The target is a barstar family protein from Gammaproteobacteria, possibly one domain of a longer chain. The site is mostly helical, with some strand and loop residues alongside, and it mixes hydrophobic and charged side chains.

Target sequence: MTMKSFFVRLDPLISSADEFLKSMYYLLWFPGYFGFNWNSLYDCLRDFEWISYTKIVIEHDSLPNIPDFELKIYLEILRDAVIDWEKDESHQLEVVFYEKNRMRIYNILMRD

The binder is a 125-residue nanobody, starting from: QVQLQESGGGLVQAGGSLRLSCTTSGFTFGLLDMSWFRQAPGEEREFVGAIRWDGSSTYYADSVKGRFTISRDNAKNTFYLQMNSLKTEDTAVYYCAAKDVFRSGLRREEAYNYWGQGTQVTVSS

Every structure and binding effect here comes from a prediction model, so treat them as plausible estimates rather than measurements. Numbering runs sequentially along each chain, not by an antibody scheme. Each mutant is made from, and compared with, the best design so far, called the parent.

## Mutant 1: V101I

V101I is predicted to make the nanobody a more potent binder. This CDR3 position rests against target Arg79 with either side chain. Elsewhere, binder Thr28 gains a hydrogen bond to target Arg102, and binder Trp53 reaches target Ile83, so the extra methyl group may help by adjusting how the loops sit. The change is kept.

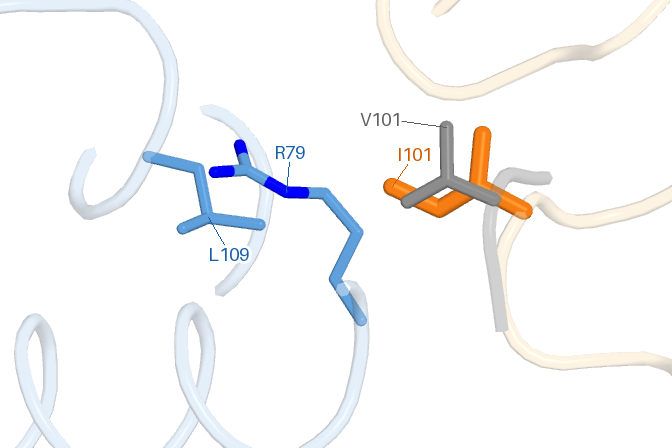
V101I beside target Arg79 and Leu109, with the old side chain in gray, the new one in orange and target residues in blue. Only one of the repeated predictions is pictured each time, with dashes for its possible hydrogen bonds; the discussion ignores those that don't recur across predictions.

## Mutant 2: D33E

Under D33E, the interface is expected to become neither stronger nor weaker. Asp33 in CDR1 has no consistent partner, while the longer glutamate brings its negative charge near target Glu86. A new contact between binder Ser104 and target Gln92 may offset that repulsion. The parent stays.

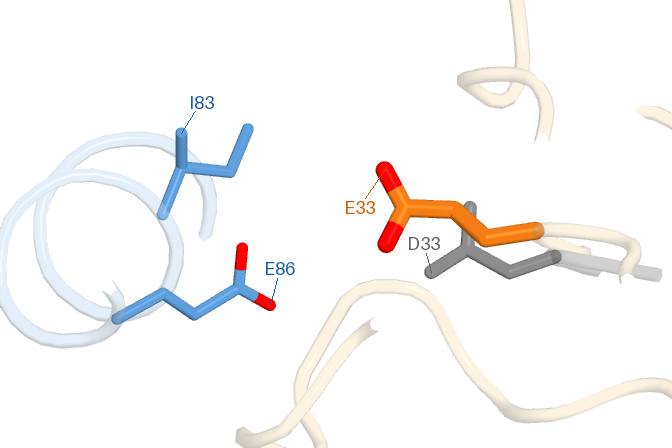
D33E with target Ile83 and Glu86.

## Mutant 3: R103K

R103K improves predicted affinity for the target. The CDR3 arginine only grazes target Val82, Glu86 and Glu94, whereas lysine settles against Glu94. The slimmer side chain plausibly fits better beside this acidic strand residue while keeping a complementary charge. Lys103 is carried forward.

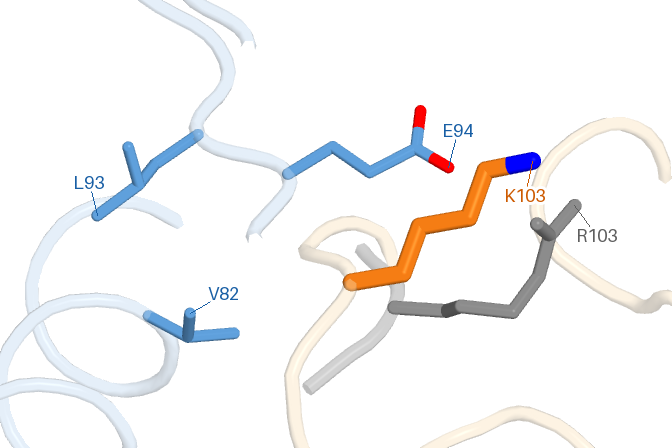
R103K with target Val82, Leu93 and Glu94.

## Mutant 4: S104A

Carrying S104A, the binder forms a weaker modelled interaction than the parent does. Ser104 in CDR3 hydrogen-bonds to the backbone of target Leu93 through both its own backbone and its hydroxyl. Alanine merely brushes that area, and binder Phe102 loses its backbone bond to target Val95, although it gains contact with Leu75 and Leu109. The hydroxyl probably helps hold the loop along the target strand, and serine stays.

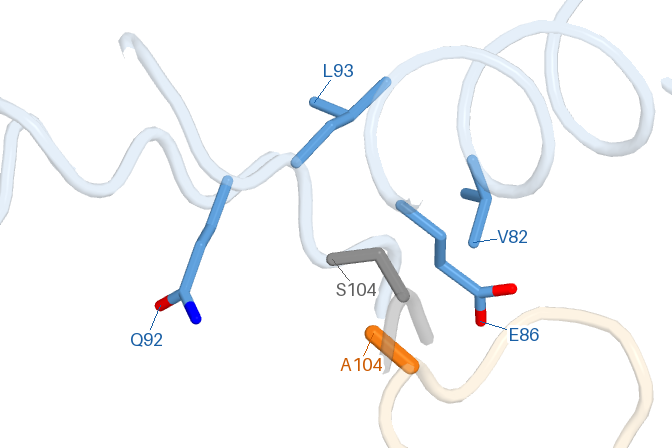
S104A with target Val82, Glu86, Gln92 and Leu93.

## Mutant 5: F102H

Following F102H, the complex shows severely impaired binding in the prediction. Phe102 in CDR3 nestles among target Leu78, Arg79, Val95, Phe97 and Ile105, with a backbone hydrogen bond to Val95. With histidine, the binder cannot be placed reliably, so there are no new contacts to read. A smaller, polar ring presumably suits this largely hydrophobic pocket poorly. The change is dropped.

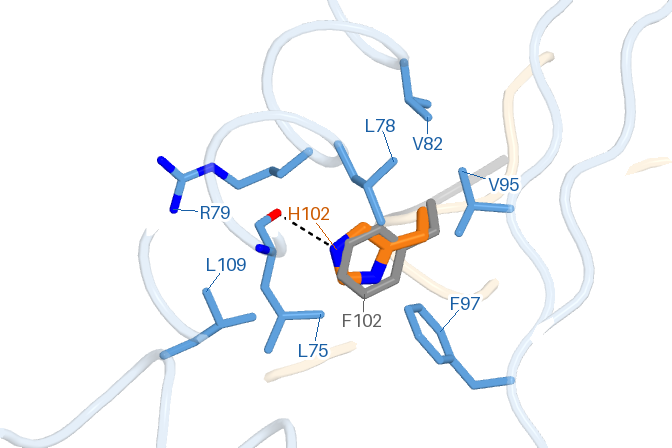
F102H among target residues including Leu78, Arg79, Val95 and Phe97.

## Mutant 6: F102L

F102L is predicted to render the binder far less potent. Phenylalanine's defined seat around target Val95 and Phe97 again gives way to an uncertain binding arrangement. Leucine is nonpolar, so the result suggests that hydrophobicity alone is insufficient and that the ring's size and flat shape matter. Phe102 stays.

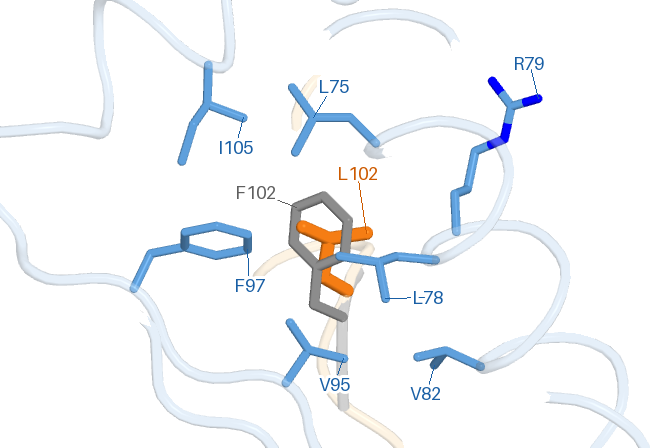
F102L with target Leu78, Val95, Phe97, Ile105 and their neighbours.

## Mutant 7: T28F

With T28F, the computed interface is about as strong as before. Thr28 in CDR1 touches target Arg102 and Tyr106 and hydrogen-bonds to the arginine. Phenylalanine gives up that bond but adds contact with target Met103, while binder Phe102 picks up target Leu109. It looks like an even trade of polar bonding for packing, and the parent is retained.

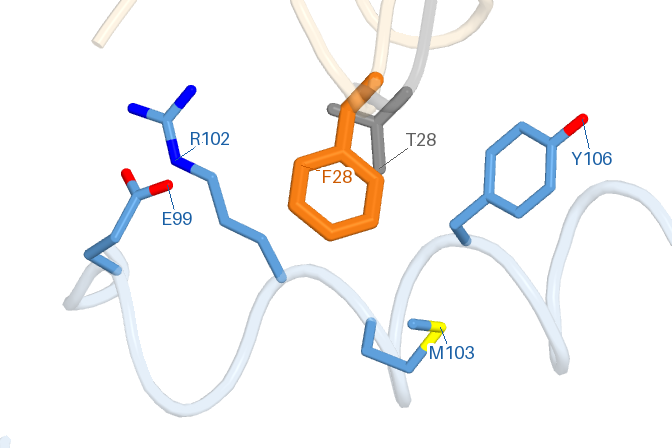
T28F with target Glu99, Arg102, Met103 and Tyr106.

## Mutant 8: G30I

G30I raises the expected affinity. Gly30 in CDR1 hardly reaches target Tyr106, but isoleucine lies against Arg102, Met103 and Tyr106, and its backbone hydrogen-bonds to Arg102. A branched hydrophobic side chain probably covers helix surface that glycine cannot.

The surroundings also rearrange, which may contribute. Binder Trp53 moves from target Arg79 and Ile83 to Tyr106 and Leu109, binder Thr28 leaves Tyr106, and binder Ser104 meets target Val82. This mutant becomes the parent.

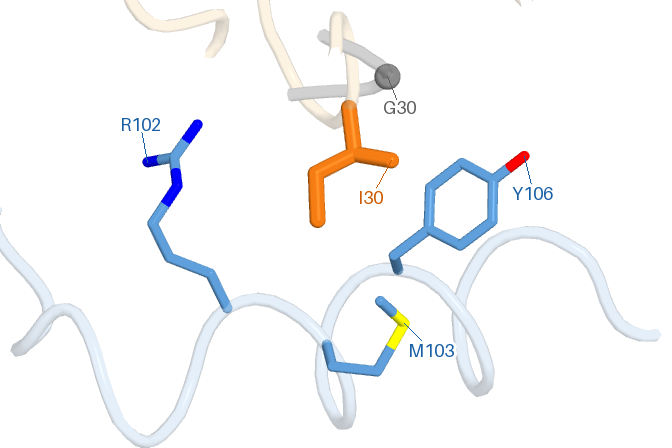
G30I with target Arg102, Met103 and Tyr106, the old binder superimposed on the new pose.

## Mutant 9: I101Y

With I101Y, the binder's predicted interaction is much weaker than the parent's. By now Ile101 only skims target Val82 and Leu109. Tyrosine makes fuller contact, with target Arg79 and Leu109, but neighbouring binder Phe102 loses its own contact with Arg79. Since isoleucine improves on valine here, the likely lesson is that a little more bulk fits but a large ring disturbs Phe102. Ile101 stays.

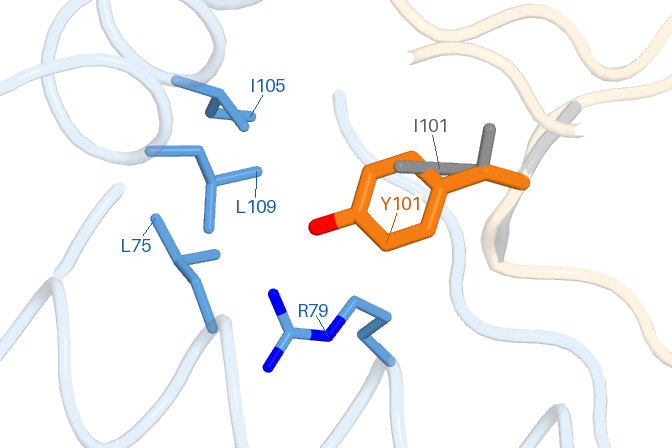
I101Y with target Leu75, Arg79, Ile105 and Leu109.

## Mutant 10: G105R

After G105R, the complex shows poorer modelled binding. Gly105 in CDR3 sits at the fringe of target Glu86. Arginine hydrogen-bonds to the backbones of target Trp85, Asp88 and His91, leans on Gln92, and bonds to Glu86 through its own backbone. However, binder Arg52 loses its salt bridge to Glu86, and binder Ser104 comes off target Val82. Those losses apparently outweigh the new bonds, and glycine is retained.

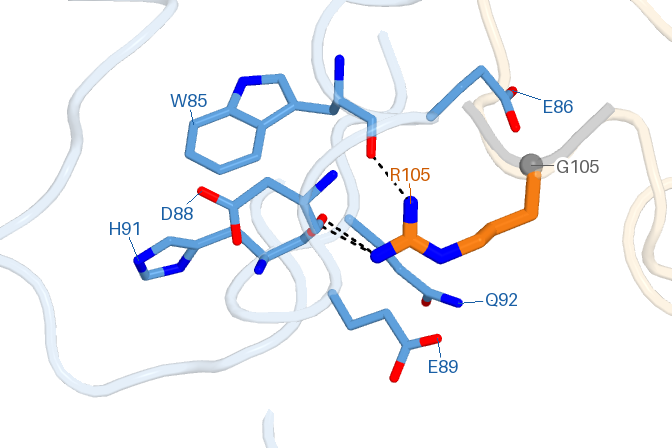
G105R with target Trp85, Glu86, Asp88, Glu89, His91 and Gln92.

## Mutant 11: L32K

L32K leaves the binder neither more nor less potent in the prediction. Leu32 in CDR1 makes only glancing contact with target Arg102, and lysine puts a positive charge near that same arginine. The flexible side chain may keep the repulsion small, but it gains no favourable contact. The parent stays.

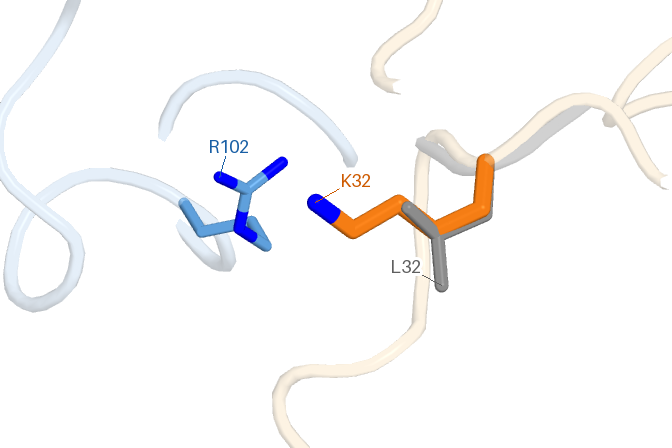
L32K beside target Arg102.

## Mutant 12: F102L

Under F102L, now on the parent carrying Ile30, the interface is expected to become much weaker. This time there are contacts to inspect. Leucine still touches target Arg79 and Phe97 but loses Leu78, Val95 and Ile105, along with the backbone bond to Val95. The salt bridge from binder Arg52 to target Glu86 also goes. This supports the idea that leucine underfills the pocket, and the change is discarded.

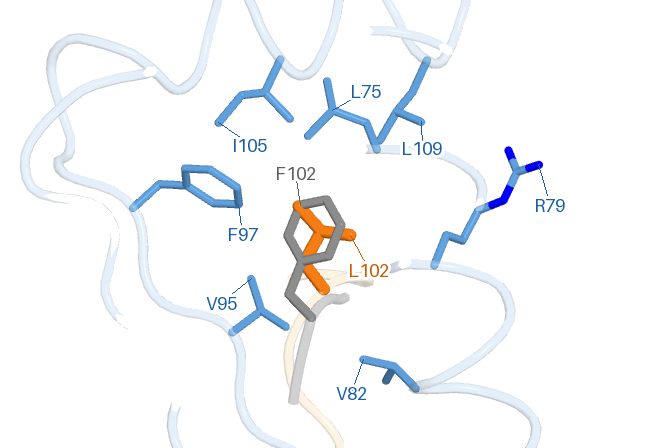
F102L among target residues including Arg79, Val95, Phe97 and Ile105.

## Mutant 13: R52W

R52W leaves computed affinity about where it is. Arg52 in CDR2 contacts target Ile83 and forms a salt bridge with Glu86. Tryptophan gives up the bridge and lies against target Arg79 and Ile83. Arg79 also gains a salt bridge with binder Asp33 and a hydrogen bond to the backbone of binder Ile101, though it now sits near the like charge of binder Lys99. These effects seem to cancel, and Arg52 stays.

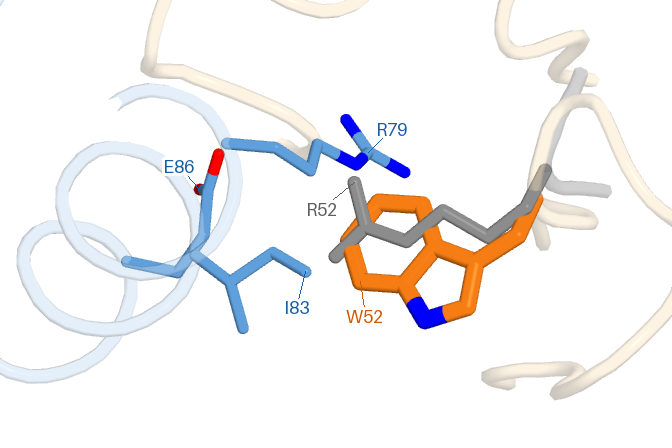
R52W with target Arg79, Ile83 and Glu86.

## Mutant 14: K103L

Carrying K103L, the binder is predicted to hold the target far more weakly than the parent does. Both side chains contact target Glu94, and leucine even removes a like-charge approach to target Lys55, so the contacts do not explain the drop. Losing the positive charge beside Glu94 is one possibility, though lysine's advantage over arginine suggests that shape matters too. Lys103 is retained.

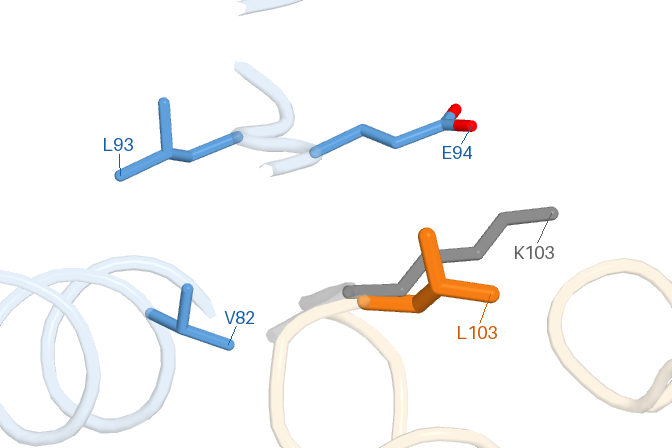
K103L with target Val82, Leu93 and Glu94.

## Mutant 15: F102T

Following F102T, modelled binding is greatly impaired. No trustworthy placement of the binder emerges. Threonine is short and partly polar, so it probably cannot span the pocket that phenylalanine occupies between target Leu78, Val95, Phe97 and Ile105. The parent stays.

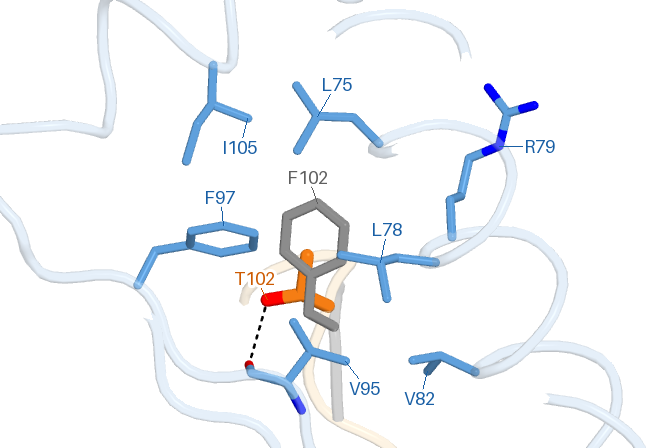
F102T with target Leu78, Val95, Phe97, Ile105 and nearby residues.

## Mutant 16: I30V

I30V makes no clear difference to predicted binding potency. Valine preserves isoleucine's contacts with target Met103 and Tyr106 but loses both the packing and the backbone hydrogen bond with Arg102. Covering Met103 and Tyr106 may therefore be the more important job at this position. Ile30 stays.

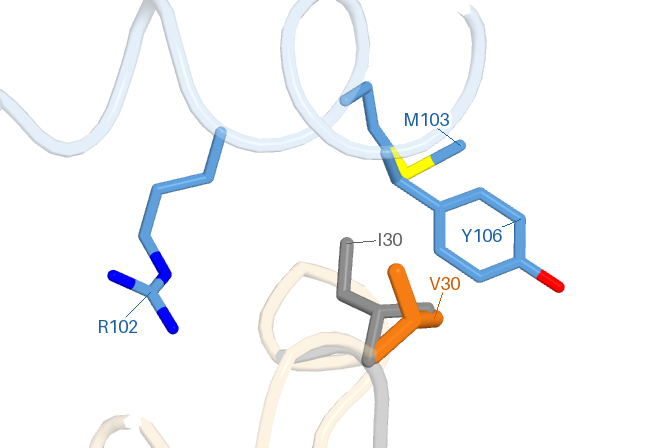
I30V with target Arg102, Met103 and Tyr106.

## The resulting design

The best design overall is mutant 8, which combines V101I, R103K and G30I. It is predicted to bind far better than the starting nanobody, and its interface is modelled with confidence.

Final sequence: QVQLQESGGGLVQAGGSLRLSCTTSGFTFILLDMSWFRQAPGEEREFVGAIRWDGSSTYYADSVKGRFTISRDNAKNTFYLQMNSLKTEDTAVYYCAAKDIFKSGLRREEAYNYWGQGTQVTVSS

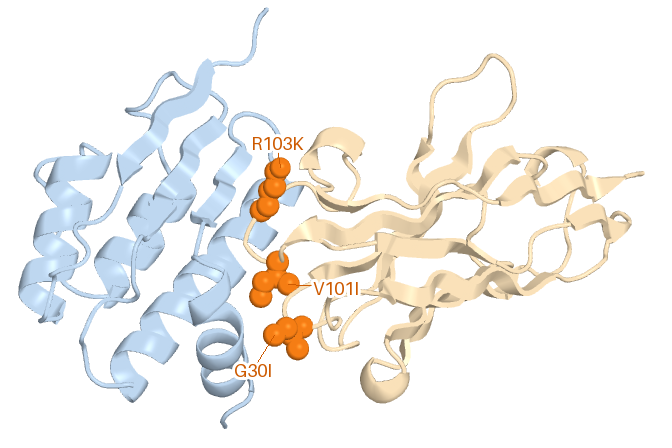
The whole final complex, with the target in pale blue, the binder in pale orange and side chains that differ from the start as orange spheres.

## What this target wants

Above all, the predictions favour phenylalanine at binder position 102, filling the pocket lined by target Leu78, Arg79, Val95, Phe97 and Ile105. Next to it, they favour Lys103 against target Glu94 and Ser104 bonded to target Leu93, holding CDR3 along the strand. Isoleucine is the best of the residues tried at 101.

In CDR1, they favour a branched hydrophobic residue at 30, either isoleucine or valine, over target Met103 and Tyr106. In the final model, binder Leu31 and Trp53 cover the same helix, while binder Asp100 and Arg108 form salt bridges with target Arg102 and Glu89 respectively, though these binder positions are untested. Positions 28, 32, 33 and 52 tolerate the changes tried without clear benefit.

The predictions argue against smaller or polar residues at binder position 102, a bulky ring at 101, leucine at 103, losing the hydroxyl at 104, and arginine at 105. Around this CDR3 loop, they favour preserving the existing fit over adding contacts that displace it.